Fitting a minibinder to a GyrI-like domain

The site on this GyrI-like domain-containing protein from Eubacteriales posed a mixed chemical problem. It presented strand edges that needed hydrogen-bond partners, hydrophobic side chains that needed cover, and charged groups that would be costly to take out of water. A 78-residue minibinder had to accommodate all three.

Target: MEGDHHIPNFWRETPQETYDKILSLANAEPKGLLGVCANFSGHEFDYFIAASTTKQDLLDLEKLEVPATTWVIFEQEGTIPDLIGGFWSEWLPSSGYRRANENYPDIEVYPDEDFLKDNSKYELWFPVEKE

Starting binder: QVIEKDDGIVVRDPPATITLVFDYRIRINIKDFTVYYIDANKGNAIVYYEDDDETYVYPLRIYKNDDGEDIYFFLPLR

A model of the two together, with the target as the first chain:
Amino acid sequence: MEGDHHIPNFWRETPQETYDKILSLANAEPKGLLGVCANFSGHEFDYFIAASTTKQDLLDLEKLEVPATTWVIFEQEGTIPDLIGGFWSEWLPSSGYRRANENYPDIEVYPDEDFLKDNSKYELWFPVEKE
Amino acid sequence: QVIEKDDGIVVRDPPATITLVFDYRIRINIKDFTVYYIDANKGNAIVYYEDDDETYVYPLRIYKNDDGEDIYFFLPLR
Repeated sequence: MEGDHHIPNFWRETPQETYDKILSLANAEPKGLLGVCANFSGHEFDYFIAASTTKQDLLDLEKLEVPATTWVIFEQEGTIPDLIGGFWSEWLPSSGYRRANENYPDIEVYPDEDFLKDNSKYELWFPVEKE
Repeated sequence: QVIEKDDGIVVRDPPATITLVFDYRIRINIKDFTVYYIDANKGNAIVYYEDDDETYVYPLRIYKNDDGEDIYFFLPLR
């Protein structure tokens, strides 16, 4: 069967038990429920729903360790397209930074437990390195 | 540590690693979609996705990896 599920369906189909387990471990920055784009290769990437943790017992969940890097964080209210466009088209080209390599994820941060509200604030975290 | 703050954009240089925990993941392959339109200057794309006779239109984001290849992904859930 060809085709991948798109991201909104992935969020809707994730069981509440999974959300509860992940959030029970959420104790570190970035704080909140996270949407992660990772393991980029060509036209492919992994997407997963995650939390950031310092806990040792991961309840049999998988993990991704992200090495220390500089993060650019967009905290403004607005549509997701406008914020991402701002990073790629406006901020990054004149910044003196480049996006980190393909082994670093982009992270969508939903700090409010009511992250599905129309007016929910969220953050976009982009990994960068000085040129 | 905050290096710079400007109008809703924050640059942080924390030396610490981040440990992300998750249960399920999906693998997105943009080649399985028909890309209708890309506006790289605004980081938008219109993606035609045909599954069950429905059309989905989602913004995509583009960046280049170290080899100069465009990498695409869908926006997060709203």

All structures and binding effects described here came from computation, and none from measurement. Each design mutated the binder and was compared with the baseline, the best design up to that point. The starting model paired binder strands with target backbone around Phe45, Ala51, Leu64 and Ile73.

1. Mutating isoleucine 62 to threonine and arginine 78 to valine left the score essentially unchanged. Binder strand position 62 lost a faint contact with target Trp88. At the chain's end, Val78 packed against target Trp11 and Tyr110, whereas arginine had only grazed Ile80, Phe115 and Leu116. The added packing brought no net benefit, and the starting binder remained the baseline.

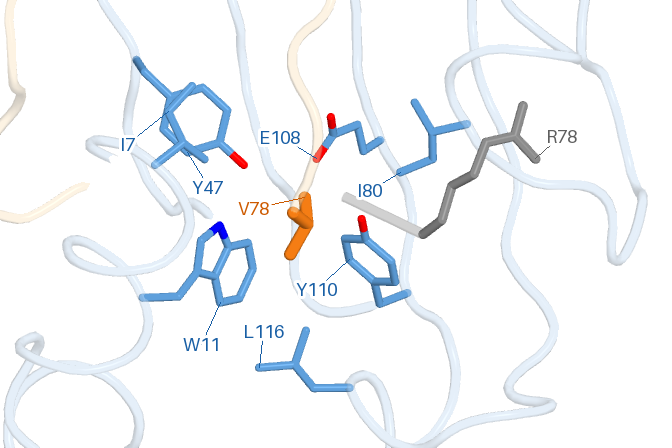
Arginine 78 to valine near target Trp11 and Tyr110, with the old side chain gray (overlaid on the new pose), the new one orange and target residues blue. Only one of the repeated predictions is pictured each time, with dashes for its possible hydrogen bonds; some don't hold up in repeat predictions, and the text doesn't count them.

2. Leucine 20 to phenylalanine, with phenylalanine 33 to methionine, scored level with the baseline. Binder Phe20 kept the strand's backbone hydrogen bond to target Leu64 and reached further hydrophobic residues, including Leu34, Phe48 and Ile107. Loop position 33 had no steady contact either way. The pocket apparently had room for a ring, but neither mutation was kept.

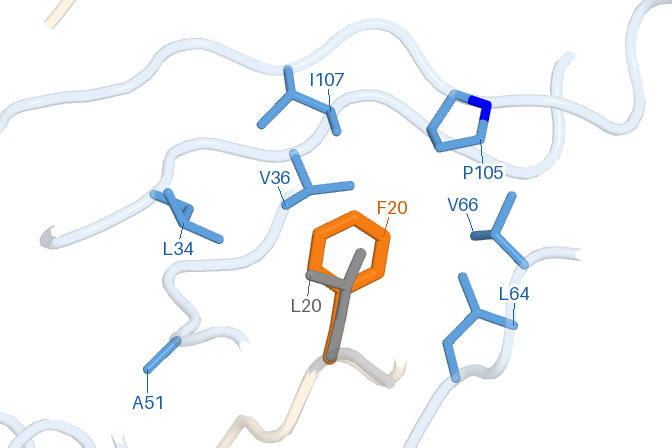
Leucine 20 to phenylalanine among target Leu34, Val36, Leu64 and Ile107.

3. Isoleucine 9 to methionine and tyrosine 58 to phenylalanine together made no appreciable predicted difference. Both lay in binder strands. The longer, flexible Met9 added target Val72, Ile84 and Phe87 to its contacts with Phe74 and Trp91, while position 58 lost touch with target Pro8. Gain and loss may have cancelled, and the baseline stood.

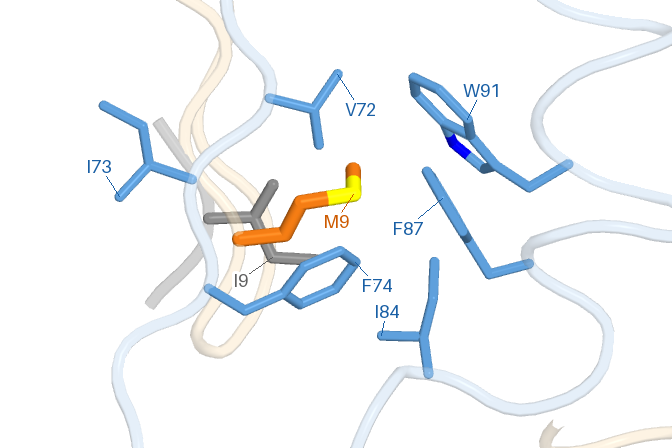
Isoleucine 9 to methionine beside target Phe74, Phe87 and Trp91.

4. Tyrosine 63 to glutamate was predicted to improve binding and became the baseline. On this binder strand, tyrosine had packed against target Trp88 and Arg99, whereas glutamate touched only Trp88, with no salt bridge evident. Removing the ring may have made room for binder Phe73, which now lay against both of those residues. Binder Tyr72 also gained a backbone hydrogen bond to target Gly42.

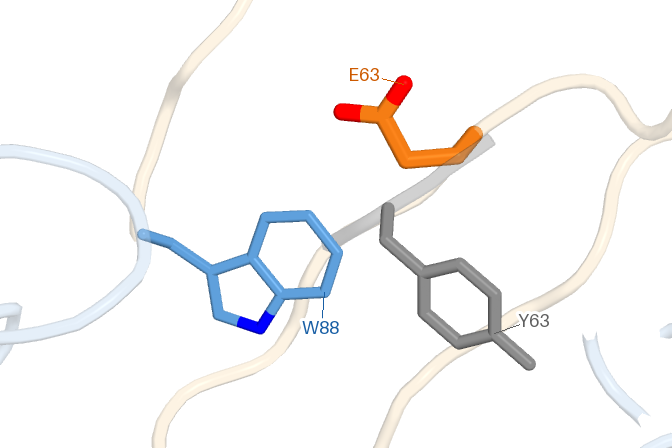
Tyrosine 63 to glutamate beside target Trp88, with the old binder overlaid.

5. The combination of phenylalanine 73 to asparagine and phenylalanine 74 to glutamine was inferior by the score and was discarded. On the binder's last strand, Phe73 had packed against target Phe40, Trp88, Arg99 and Glu102, and Phe74 against target Phe45. Neither amide held a steady contact, and the pose shifted. Lost aromatic packing was the likely cause, though this design could not divide it between the positions.

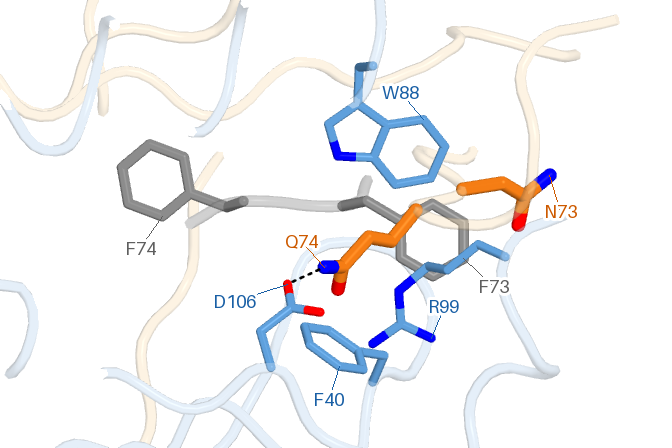
Phenylalanine 73 to asparagine and phenylalanine 74 to glutamine near target Phe40, Trp88 and Arg99, with the old binder overlaid.

6. Arginine 12 to leucine was neutral by the score and was not retained. This binder strand position gave up its salt bridge to target Glu29, kept its backbone hydrogen bond to Trp71 and its packing on Ile73, and added Trp125. Hydrophobic contact seemed an even exchange for the ion pair.

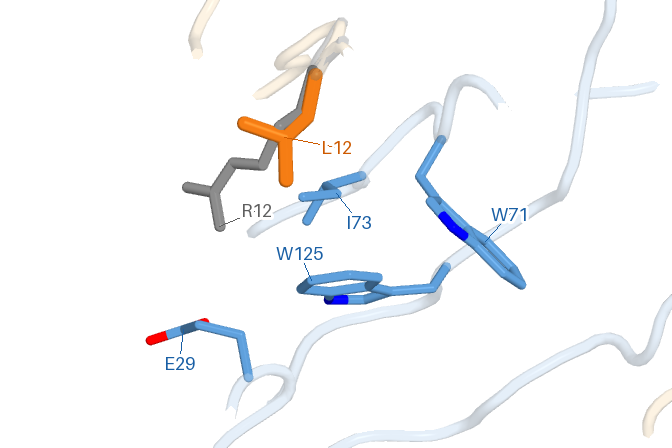
Arginine 12 to leucine beside target Glu29, Trp71, Ile73 and Trp125.

7. With valine 21 to isoleucine and leucine 77 to valine, predicted binding stayed about the same, as did the baseline. The larger strand residue Ile21 added contacts with target Ile22 and Lys63. The shorter loop residue Val77 kept target Pro81 but lost Ile80, Glu108 and Leu124, possibly offsetting that gain.

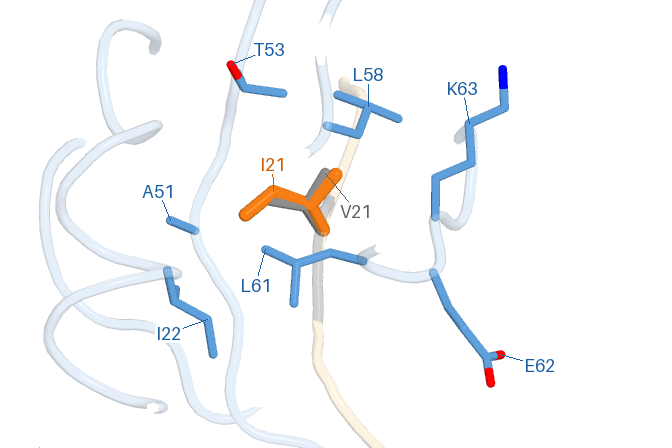
Valine 21 to isoleucine among target Ile22, Ala51, Leu58 and Lys63.

8. Phenylalanine 74 to asparagine was predicted to impair binding and was dropped. Asparagine still touched target Phe45, but a small polar amide is probably a poor substitute for a ring against an aromatic partner. This agreed with design 5 and showed that position 74 mattered even with binder Phe73 intact.

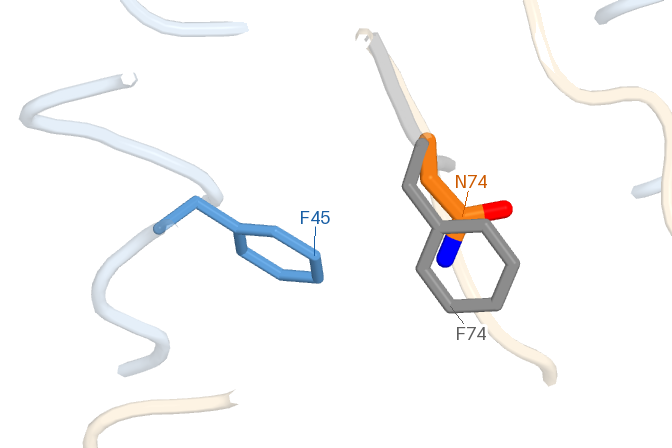
Phenylalanine 74 to asparagine against target Phe45.

9. Arginine 27 to isoleucine, paired with arginine 78 to tryptophan, scored much like the baseline and was set aside. The binder's strand lost salt bridges to target Glu44 and Asp46 and a hydrogen bond to the Asn39 backbone. Its terminal tryptophan added packing on target Ile7 and Pro8 and hydrogen bonds to Glu108 and Tyr110. Because these changes may have compensated for each other, Arg27 was not shown to be dispensable.

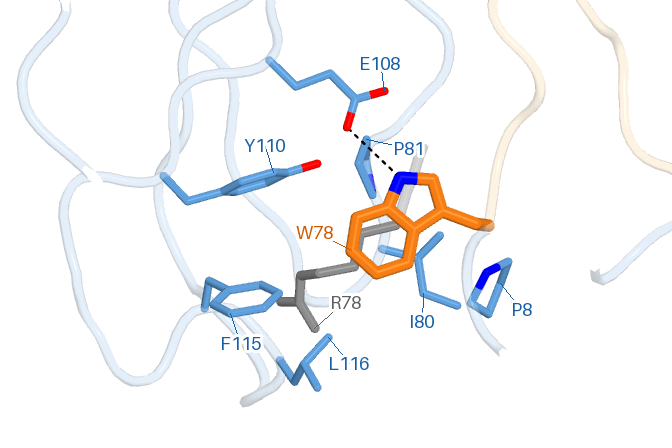
Arginine 78 to tryptophan near target Pro8, Glu108 and Tyr110, with the old binder overlaid.

10. Valine 10 to alanine had little predicted effect, so valine stayed. The binder's strand bonded to target Ile73 through its backbone, an interaction that the smaller side chain preserved.

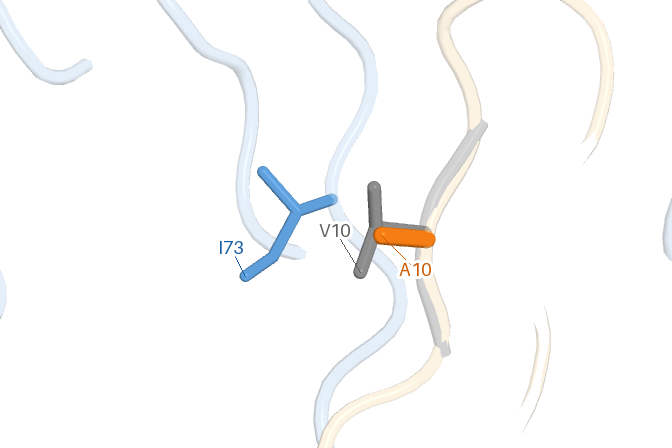
Valine 10 to alanine beside target Ile73.

11. Glutamate 54 to serine proved superior by the score and was carried forward. Neither side chain at this binder strand position had steady target contact. Elsewhere, binder Lys42 and Asp51 gained hydrogen bonds to target Ser89 and His5, respectively, while other hydrogen bonds were lost. Removing negative charge might suit this acidic target, but the contacts gave no direct explanation.

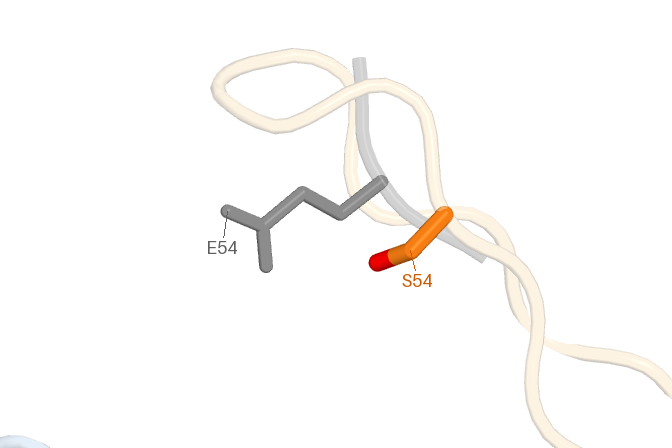
Glutamate 54 to serine, with the old binder overlaid and no target residue close enough to draw.

12. Aspartate 51 to phenylalanine was predicted to impair binding severely and was rejected. The aspartate, in a binder loop, had hydrogen-bonded to target His5. Phenylalanine could offer no such side-chain bond and packed instead on target His6 and Pro8, and the pose shifted. The loop appeared to need a small polar contact more than extra hydrophobic surface.

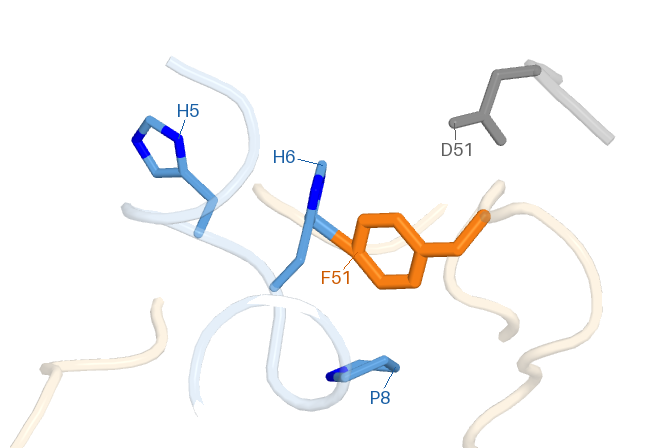
Aspartate 51 to phenylalanine near target His5, His6 and Pro8, with the old binder overlaid.

13. Threonine 17 to aspartate, together with phenylalanine 73 to proline, was far inferior by the score and went no further. Binder loop residue Asp17 packed on target Pro67 and hydrogen-bonded to the Ala68 backbone, both barely within threonine's reach. Pro73, however, lost all the packing around target Phe40 and Trp88, making it the likelier source of the decline.

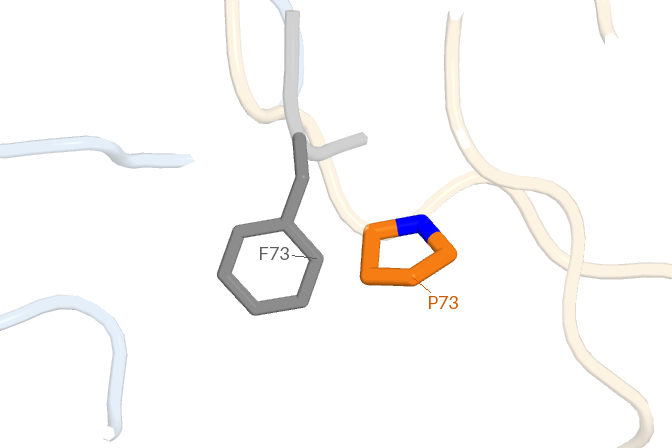
Phenylalanine 73 to proline, with the old binder overlaid and no target residue close enough to draw.

14. Phenylalanine 73 to proline alone was also predicted to impair binding severely, leaving the baseline in place. The proline merely brushed target Gly42, and binder Glu63 again lost contact with target Trp88. This mutation thus sufficed for a decline like the previous one. Besides removing the aromatic ring, proline lacks a backbone NH and may have distorted the strand.

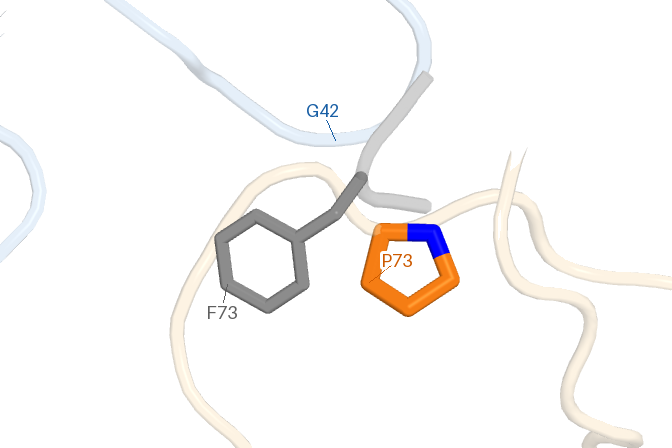
Phenylalanine 73 to proline near target Gly42.

15. Isoleucine 71 to alanine was far inferior by the score and was not adopted. On the same binder strand, isoleucine had packed against target Phe40, Ser41 and Glu102, none of which alanine steadily reached. Its branched side chain had probably worked with binder Phe73 to cover target Phe40.

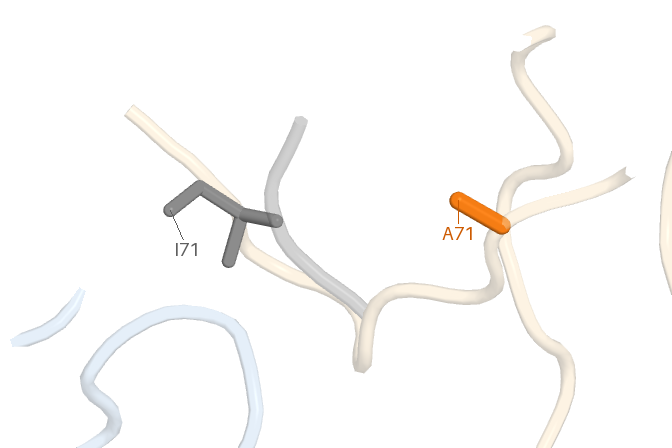
Isoleucine 71 to alanine, with the old binder overlaid and no target residue close enough to draw.

16. Leucine 75 to glutamate was predicted to impair binding, so leucine was retained. From the binder's final loop it had packed against target Asp106, Glu108, Leu124 and Phe126. Glutamate made no steady contact, plausibly because its charge was repelled by the two acids and ill suited to the hydrophobic pair.

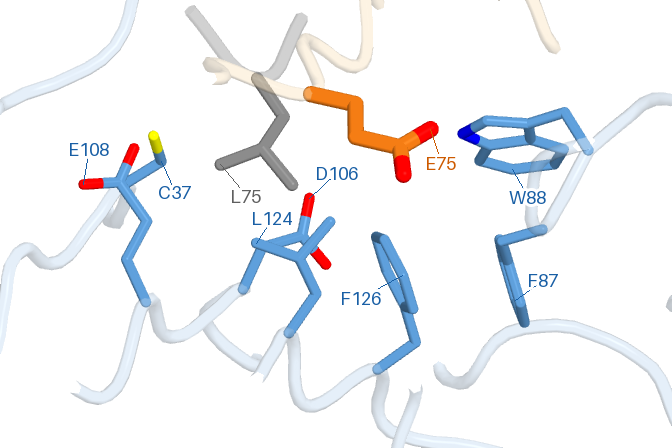
Leucine 75 to glutamate near target Asp106, Glu108, Leu124 and Phe126.

17. Threonine 17 to aspartate, this time with isoleucine 28 to phenylalanine, was superior by the score and became the baseline. Binder Asp17 again engaged target Pro67 and the Ala68 backbone. Strand residue Phe28 kept isoleucine's target partners, His6, Ile7, Phe45 and Tyr47, and its backbone hydrogen bond to Phe45. A ring may have fitted this aromatic patch better, but neither mutation was tested alone, so the credit belonged to the pair.

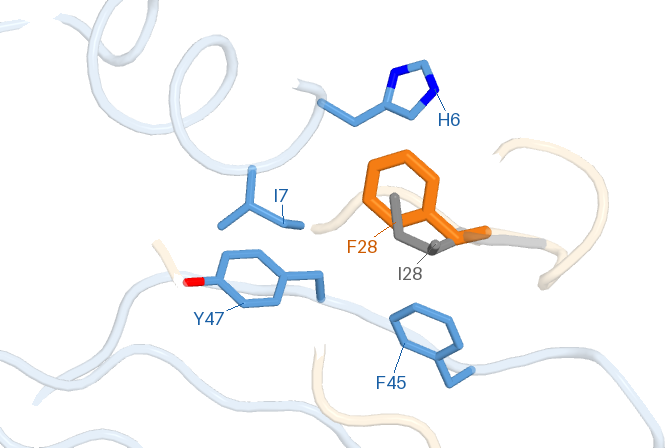
Isoleucine 28 to phenylalanine among target His6, Ile7, Phe45 and Tyr47.

18. Aspartate 52 to glutamine was inferior by the score and was not kept. The longer, neutral side chain lost this binder loop's hydrogen bond from position 52 to target His5, and binder Glu50 lost its backbone bond to target Asp4. A short carboxylate seemed better placed to hold this end of the target.

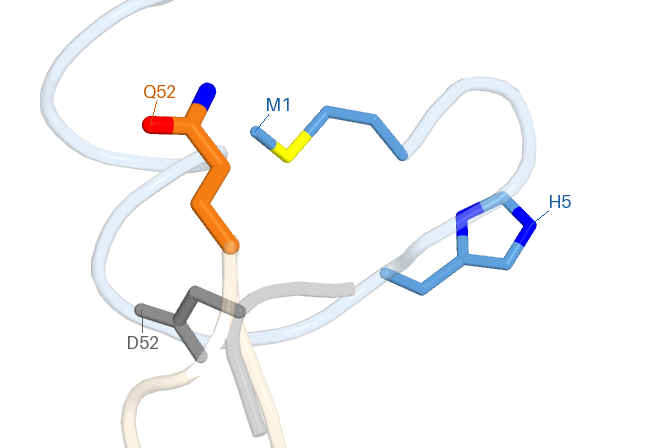
Aspartate 52 to glutamine near target Met1 and His5.

The best binder was design 17, far superior to the start by the score and with a confidently predicted interface. It carried threonine 17 to aspartate, isoleucine 28 to phenylalanine, glutamate 54 to serine and tyrosine 63 to glutamate.

Final binder: QVIEKDDGIVVRDPPADITLVFDYRIRFNIKDFTVYYIDANKGNAIVYYEDDDSTYVYPLRIEKNDDGEDIYFFLPLR

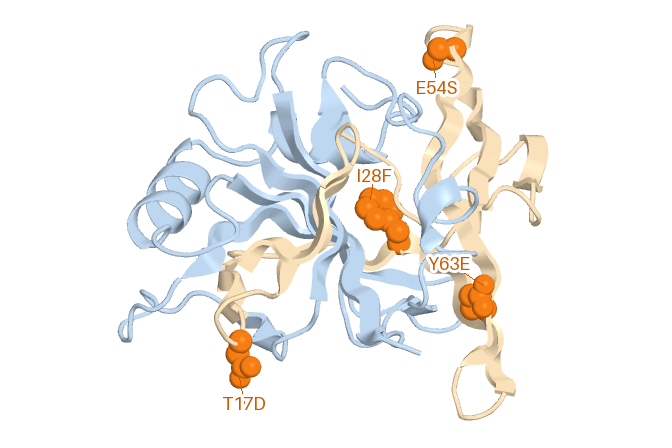
The final complex, with the target pale blue, the binder pale orange and side chains that differ from the start shown as orange spheres.

The predictions favored a binder that kept its backbone pairing along positions 8–12, 18–22 and 26–30 and covered the target's hydrophobic patches. The clearest needs were a bulky aliphatic residue at binder position 71 and an aromatic ring at 73, both against target Phe40, another ring at 74 against target Phe45, and leucine at 75 beside target Phe126. Aspartates at binder positions 51 and 52 suited target His5. Glu63, Ser54 and the pair Asp17 and Phe28 were also favored in the binder, for less certain reasons.

Enlarging side chains at binder positions 9, 20, 21 or 78 added contacts without a predicted net gain in the combinations tried. The changes to avoid were proline at 73, alanine at 71, polar amides in place of the rings at 73 and 74, negative charge at 75, and bulkier neutral residues in place of the aspartates at 51 and 52.